Reading a nanobody interface with an EthD family reductase

The target is an EthD family reductase from an unclassified member of the Cyanobacteriota, and the sequence shown may be just one domain of it. The site spans strands, neighbouring helices and a loop.

Target sequence: MTVSFFAIYKVPADKAVFDAHYFGTHRQLAQAIPGLLDYRINRVVASQMGESDLHMIVELVFESHSALKAAMASPQAKVAAQDVLKFGGEVVRFYVTEPASGPVI

Starting nanobody: QVQLVESGGGLVQAGGSLRLSCAASGRTFSIAWMGWFRQAPGKEREFVAAIWLLLDLTYYADSVKGRFTISRDNAKNTVYLQMNSLKPEDTAVYYCAAATDRSVGIFERNYQYWGQGTQVTVSS

The predicted pose of the binder on its target:
């Protein structure tokens, strides 16, 4: 059963500055995290209320809770986490999720 | 209904070391972040260090980076602040804090529970 680390960002003060740092620097740091199975970056383009309070939803996928824990203890994850403060520290929240389904097979 | 008890403060000479402890009790399963803040006389309380208890992700203020280390006990809900290479400007009351919010724990406003504080005095 895979698990995901989510970084969910509210609308920052300056979206262009946020995006420039994210795609110019942060993405490369996050890609270096060991054990990463998938890395999904989703820009929020619409919401039901017309204005979204969210700017970006990011998912890092790992094969297990143990893999996620090991990845987050790595030097690469520590560098990526500190870098969040440079562009998104006031607007980010972290979550850990697993697939919401019953037993299969 | 979380209680925090700090210990380990005291007087130390510049260049010395000190280790602070913070024990959390009560409804501790809801705690997401634990952190340390400090307040020097006549100054605003400032962030020192924080740890996200789920994954041991840590953050430090620039003024203490490389000198202080936040860690936690394997029995959980106890965090430590190892303070090395202490300077007179580190003199302050140090507060342990705990947050149930999953926002990154570097902002004082994200913390709901606070200890009474422990005095750290660094003499020159």
């Amino acid at each position: 059963m895979t698990v995901s680390f989510f970084a969910i960002y509210k609308v920052p003060a300056d979206k262009a500055v946020f995006d420039a740092h994210y795609f110019g620097t942060h993405r490369q740091l996050a890609q270096a995290i060991p054990g990463l199975l998938d890395y999904r970056i989703n820009r929020v383009v619409a919401s039901q209320m017309g204005e979204s309070d969210l700017h970006m939803i990011v998912e890092l996928v790992f094969e297990s809770h143990s893999a996620l824990k090991a990845a987050m203890a790595s030097p690469q994850a520590k560098v990526a986490a500190q870098d969040v403060l440079k562009f998104g520290g006031e607007v980010v929240r972290f979550y850990v999720t697993e697939p919401a389904s019953g037993p299969v097979i | 209904q979380v209680q925090l008890v700090e210990s380990g403060g005291g007087l130390v000479q510049a260049g010395g070391s000190l280790r602070l402890s913070c024990a959390a009790s009560g409804r501790t399963f809801s705690i997401a972040w634990m952190g340390w803040f400090r307040q020097a006389p006549g100054k605003e309380r400032e962030f020192v260090a924080a740890i996200w208890l789920l994954l041991d992700l840590t953050y430090y203020a620039d003024s203490v980076k490389g000198r202080f280390t936040i860690s936690r006990d394997n029995a959980k809900n106890t965090v430590y602040l190892q303070m090395n290479s202490l300077k007179p400007e580190d003199t302050a009351v140090y507060y342990c804090a705990a947050a149930t919010d999953r926002s990154v724990g570097i902002f004082e406003r994200n913390y709901q529970y606070w200890g009474q504080g422990t005095q750290v005095t660094v003499s020159s």

Numbering runs sequentially along each chain, not by an antibody scheme. Every structure and binding outcome here is computed, with no measured affinity behind it.

The binder's CDR2 loop faces the target's strand residues F5, F94 and V96 and helices that include L68, K69, A81, Q82 and L85. CDR3 reaches the target's L85, G89, E90, V92 and F94, and W33 in CDR1 also touches F94. Each step makes substitutions in the best binder so far, called the reference.

We begin with Y59E and S103R. In CDR2, Y59 hydrogen-bonds to the backbone of the target's A81 and rests against A81, Q82 and L85. In CDR3, S103 grazes the target's V92 and R93. Is binding stronger or weaker?

Prediction: Weaker. The variant has no dependable pose. Glutamate lacks the ring and hydroxyl of tyrosine, and arginine may be repelled by the target's R93, so either could be responsible.

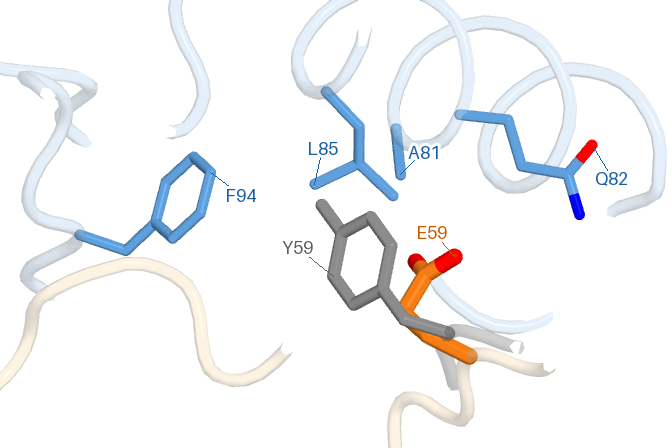
Y59E beside the target's A81, Q82, L85 and F94, with the old side chain gray, the new one orange and target residues blue. In every panel, a dashed line is a polar contact in that particular model; only those that persist from model to model count as bonds in the text.

Now take L54V and L55I in CDR2. L54 touches the target's V96, and L55 lies against its F5, L68 and K69. Does this make a better or a worse binder?

Prediction: Neither; it stays comparable. V54 keeps V96, while I55 keeps F5 and L68 and trades K69 for M72. The binder's W52 gains the target's Y95, and its D56 forms a salt bridge with K69. This patch seems to tolerate similar hydrophobic shapes. The reference stays.

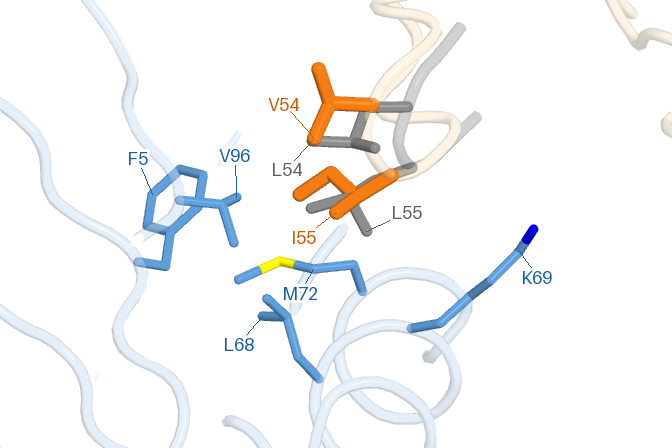
L54V and L55I near the target's F5, L68, K69, M72 and V96.

Consider Y59K with S103D, again replacing the tyrosine against the target's A81, Q82 and L85 and the serine near its R93. Would the nanobody bind better or worse?

Prediction: Worse, apparently. No clear placement emerges. Reversing both charges from the first step brings no rescue, which suggests that losing the ring or the small serine matters more than the sign of the charge.

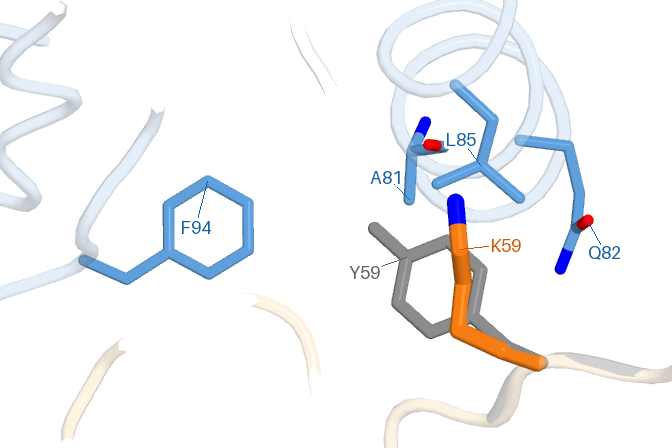
Y59K, overlaid on the earlier pose, with the target's A81, Q82, L85 and F94.

F107I and R109N both fall in CDR3. F107 covers the target's loop at G89 and E90, and R109 just reaches E90. How should the variant rank against the reference?

Prediction: Below it. Its position on the target is uncertain. A flat ring may suit the exposed backbone at glycine better than a branched chain does, though a positive charge near E90 is lost too.

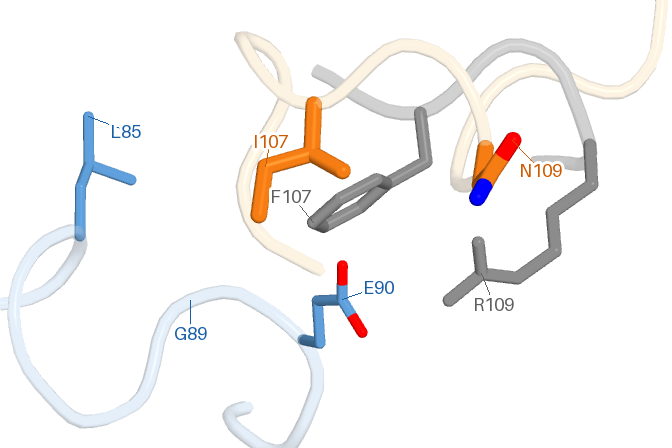
F107I and R109N by the target's L85, G89 and E90.

Next come R102W and S103I. R102 brushes the target's R93 and F94, and S103 its V92 and R93. Which word fits the binding, stronger or weaker?

Prediction: Weaker. The model finds no settled arrangement. A rigid ring and a branched side chain may crowd this part of CDR3 against the target's strand.

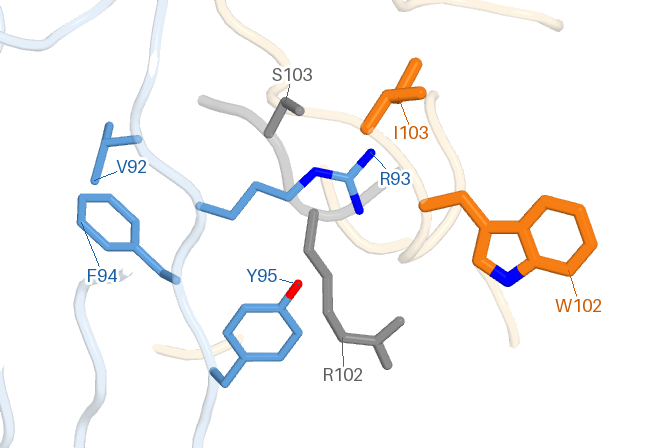
R102W and S103I, overlaid on the earlier pose, with the target's V92, R93, F94 and Y95.

Try L57V with S103E. In CDR2, L57 contacts the target's A81 and F94, while S103 lies near its R93. Do we get a better or a worse binder?

Prediction: A worse binder. No reliable pose appears. Glutamate could in principle pair with R93, but it may be too large here, or valine may be too short to fill the leucine's place.

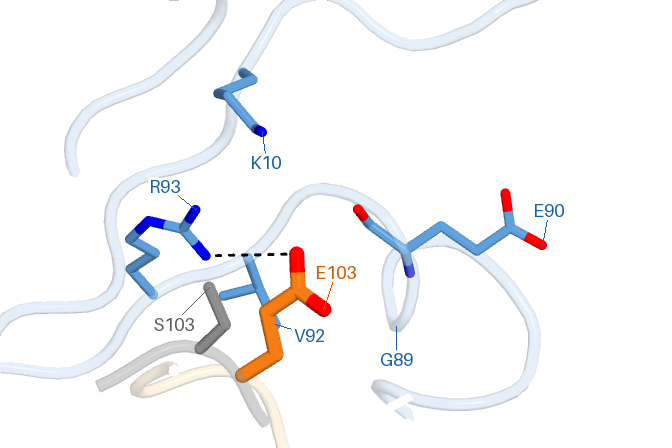
S103E with the target's K10, G89, E90, V92 and R93.

What about T58R and R109K? T58 in CDR2 makes a backbone hydrogen bond to the target's Q82, and R109 skims its E90. Will the nanobody bind better or worse?

Prediction: Worse. The complex is poorly defined. The old contacts do not explain this, since arginine could keep a backbone bond and lysine keeps the charge.

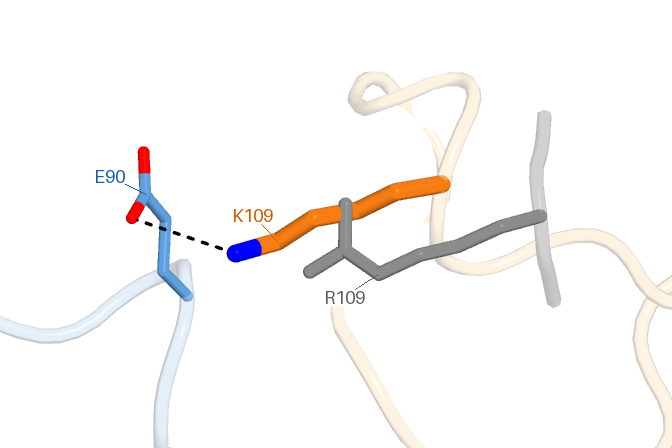
R109K beside the target's E90.

D101N and S103T come next in CDR3. D101 has no lasting contact, and S103 lightly meets the target's V92 and R93. Where does the variant rank?

Prediction: Below the reference. It cannot be placed with confidence. Even these modest substitutions may disturb the loop, through a lost charge or an added methyl, but the contacts leave the cause open.

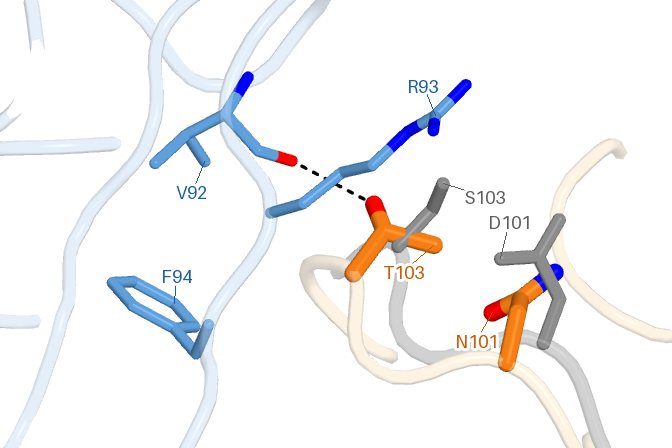
D101N and S103T near the target's V92, R93 and F94.

Take L57T and F107G. L57 sits against the target's A81 and F94, and F107 against its G89 and E90. Is binding stronger or weaker?

Prediction: Weaker. There is no trustworthy pose. Both substitutions remove hydrophobic surface, plausibly loosening CDR2 and CDR3 together.

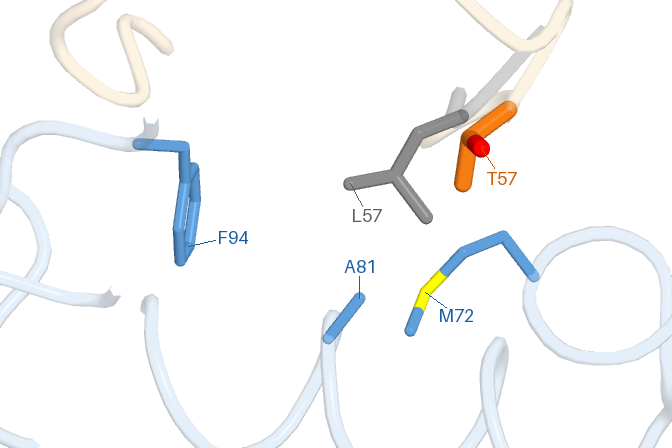
L57T among the target's M72, A81 and F94.

Now L57I joins R102G. The leucine touches the target's A81 and F94, and the arginine only grazes its R93 and F94. Is the result a better or a worse binder?

Prediction: A better binder. I57 meets the target's F5 instead, G102 forms a backbone-to-backbone hydrogen bond with its F94, and the binder's L55 gains V96. Glycine may let CDR3 approach the strand, although isoleucine could share the credit. Both carry forward into the new reference.

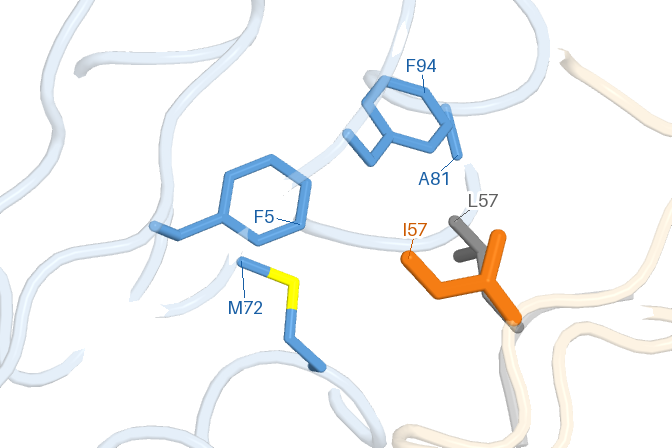
L57I with the target's F5, M72, A81 and F94.

Consider I57Q and T58P. I57 rests on the target's F5, and the backbone of T58 bonds to its Q82. Would this bind better or worse?

Prediction: Neither, it should be similar. The pose shifts, with Q57 just reaching the target's K78 and P58 making no steady contact. The binder's W52 gains A81 and its L54 trades V96 for F5 and M72, while its W33 loses F94 and its L55 loses F5. The new packing apparently offsets the losses. The reference stays.

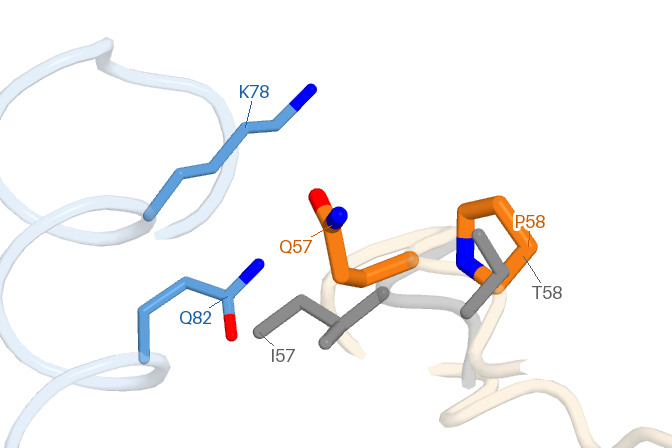
I57Q and T58P with the target's K78 and Q82, the old binder overlaid on the new pose.

Next are L55W and S103Q. In the reference, L55 nestles among the target's F5, L68, M72 and V96, and S103 hydrogen-bonds to its R93. How should this variant rank?

Prediction: Far below the reference. No convincing pose remains. Tryptophan may overfill a hollow that accepts leucine or isoleucine, and glutamine may be too long for the serine's place.

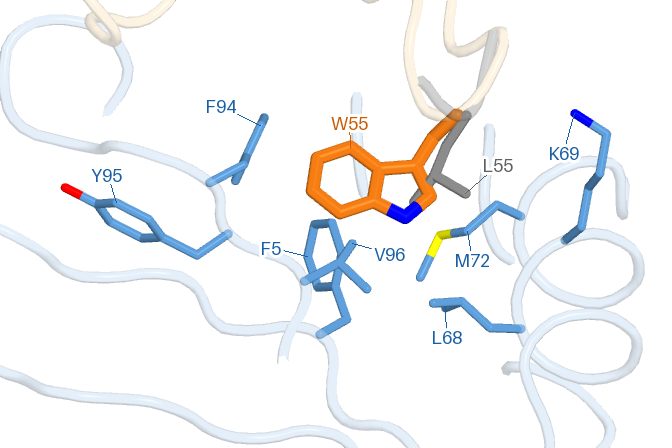
L55W, overlaid on the earlier pose, among the target's F5, L68, K69, M72, F94, Y95 and V96.

D101F and S103K replace two partners of the target's R93, which now has a salt bridge with D101 as well as the hydrogen bond from S103. Stronger or weaker?

Prediction: Much weaker. The binder finds no definite seat. Removing the acid and putting a positive charge beside R93 probably turns attraction into repulsion.

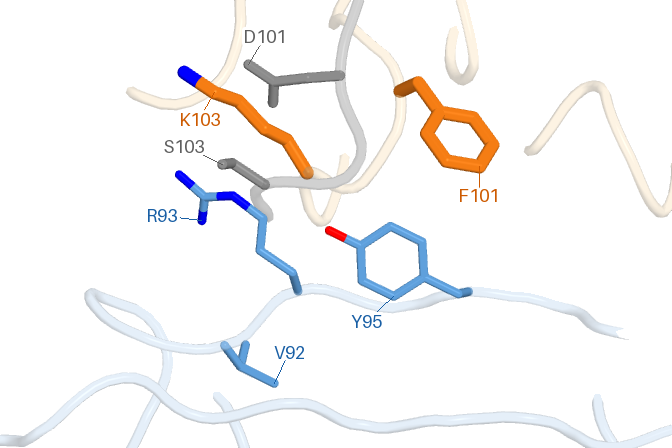
D101F and S103K by the target's V92, R93 and Y95.

Try G102S and I106K in CDR3. G102 bonds to the backbone of the target's F94, and I106 leans on its L85. A better or a worse binder?

Prediction: A worse binder. Its placement is unresolved. Even a small side chain may hinder the close approach at 102, and lysine is a poor partner for leucine; the two effects cannot be separated.

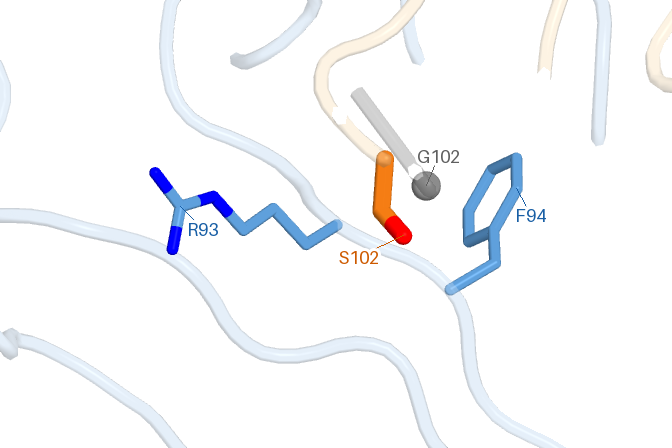
G102S beside the target's R93 and F94.

Back in CDR2 we have W52F and L54Y. W52 contacts the target's F5 and F94, and L54 its V96. Would the nanobody bind better or worse?

Prediction: Better. F52 keeps only F94, while Y54 keeps V96, adds the target's K69 and hydrogen-bonds to its H65. The binder's L55 gains K69, its I57 gains F94, and its V104 bonds backbone to backbone with V92. Tyrosine seems to bridge strand and helix, and the smaller ring at 52 may let its neighbours settle. This pair enters the reference.

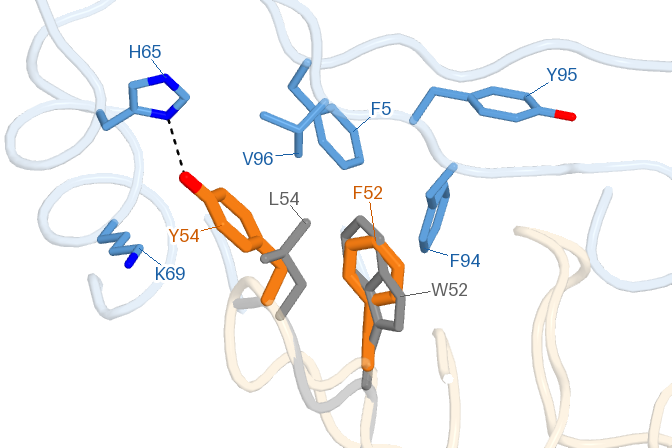
W52F and L54Y with the target's F5, H65, K69, F94, Y95 and V96.

At the same positions, take F52H and Y54F. F52 lies against the target's F94, and Y54 against its K69 and V96, with the hydrogen bond to H65. Where does this variant rank?

Prediction: Far below the reference. H52 scarcely reaches F94, F54 holds no steady contact, and the binder's L55 loses K69. The hydroxyl may be what anchors a ring at 54, and histidine may be too polar for F94.

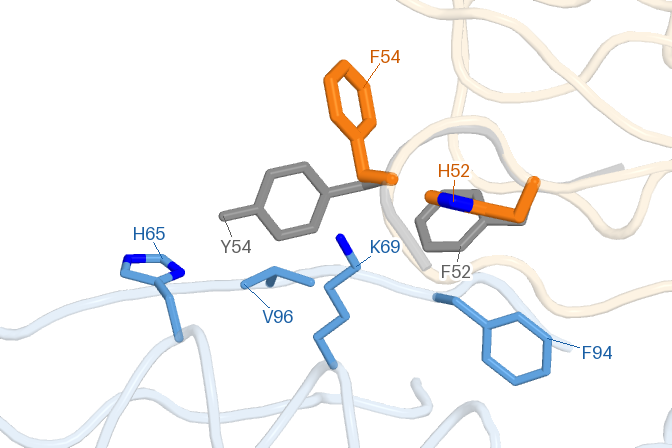
F52H and Y54F near the target's H65, K69, F94 and V96.

Consider V104G and G105L in CDR3. V104 touches the target's V92 and F94 and bonds to the backbone of V92, whereas G105 has no regular partner. Is binding stronger or weaker?

Prediction: Stronger. L105 now rests on V92, G104 makes no steady contact, and the binder's S103 loses its hydrogen bond to R93. The contacts alone do not explain the gain; perhaps moving the glycine relaxes the loop while leucine takes over the packing. Both join the reference.

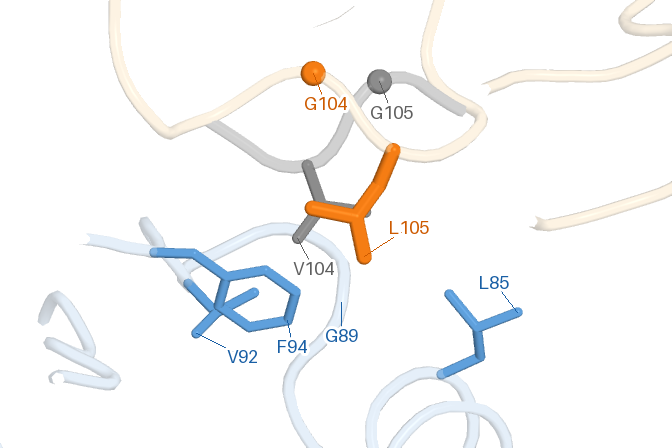
V104G and G105L by the target's L85, G89, V92 and F94.

Now take L55E and F107L. L55 is surrounded by the target's F5, L68, K69, M72 and V96, and F107 covers its G89 and E90. A better or a worse binder?

Prediction: A much worse binder. No credible pose is found. Burying a carboxylate probably costs more than nearby K69 can repay, and the ring at 107 is gone as well.

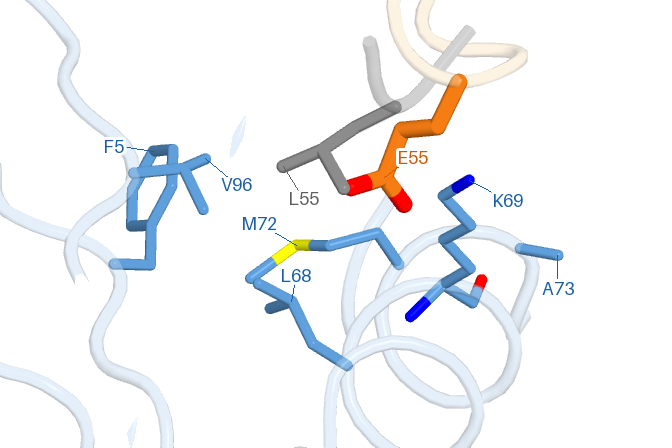
L55E, overlaid on the earlier pose, with the target's F5, L68, K69, M72, A73 and V96.

Pair L55E instead with T100L. L55 occupies that same hollow, and T100 in CDR3 has no consistent target contact. Would this bind better or worse?

Prediction: Far worse. The pose is again undetermined. With F107 intact this time, the shared glutamate is the likeliest cause, though it is never tried alone.

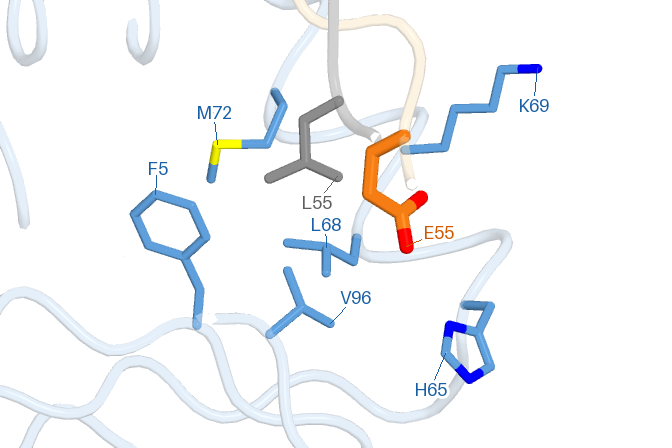
L55E among the target's F5, H65, L68, K69, M72 and V96.

The best design overall carries W52F, L54Y, L57I, R102G, V104G and G105L. It is predicted to bind far better than the start, with moderate confidence in its modelled interface.

Final nanobody: QVQLVESGGGLVQAGGSLRLSCAASGRTFSIAWMGWFRQAPGKEREFVAAIFLYLDITYYADSVKGRFTISRDNAKNTVYLQMNSLKPEDTAVYYCAAATDGSGLIFERNYQYWGQGTQVTVSS

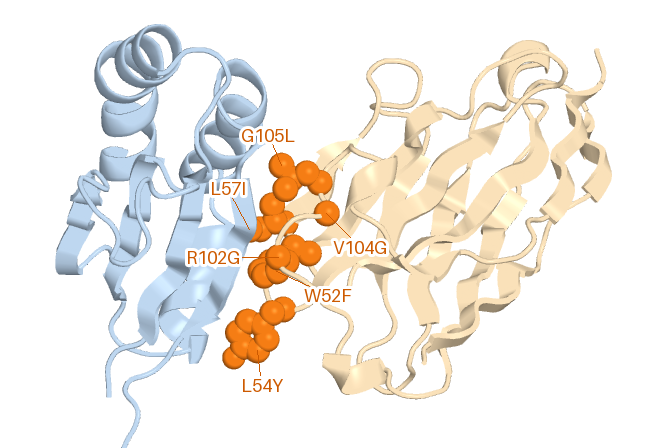
The final complex, with the target pale blue, the binder pale orange and side chains that differ from the start as orange spheres.

So what does this target want? The predictions favor hydrophobic cover for its F5 and F94, supplied by the binder's W33, F52 and I57, and a leucine-sized side chain at 55 in the hollow by the target's L68, M72 and V96. They favor tyrosine at binder positions 54 and 59, each combining packing with a hydrogen bond, to the target's H65 and A81 respectively.

In CDR3 they favor glycine at 102 against the target's strand, a small serine at 103, and glycine followed by leucine at 104 and 105 beside the target's V92. The binder's I106 covers L85, its F107 covers the G89 loop, and its R109 forms a salt bridge with E90.

The predictions argue against charge or great bulk at 55, charge at 59, larger side chains at 102 or 103, and losing the ring at 107 or the acid at 101. Since every step changes two residues, each of these preferences is an inference from pairs.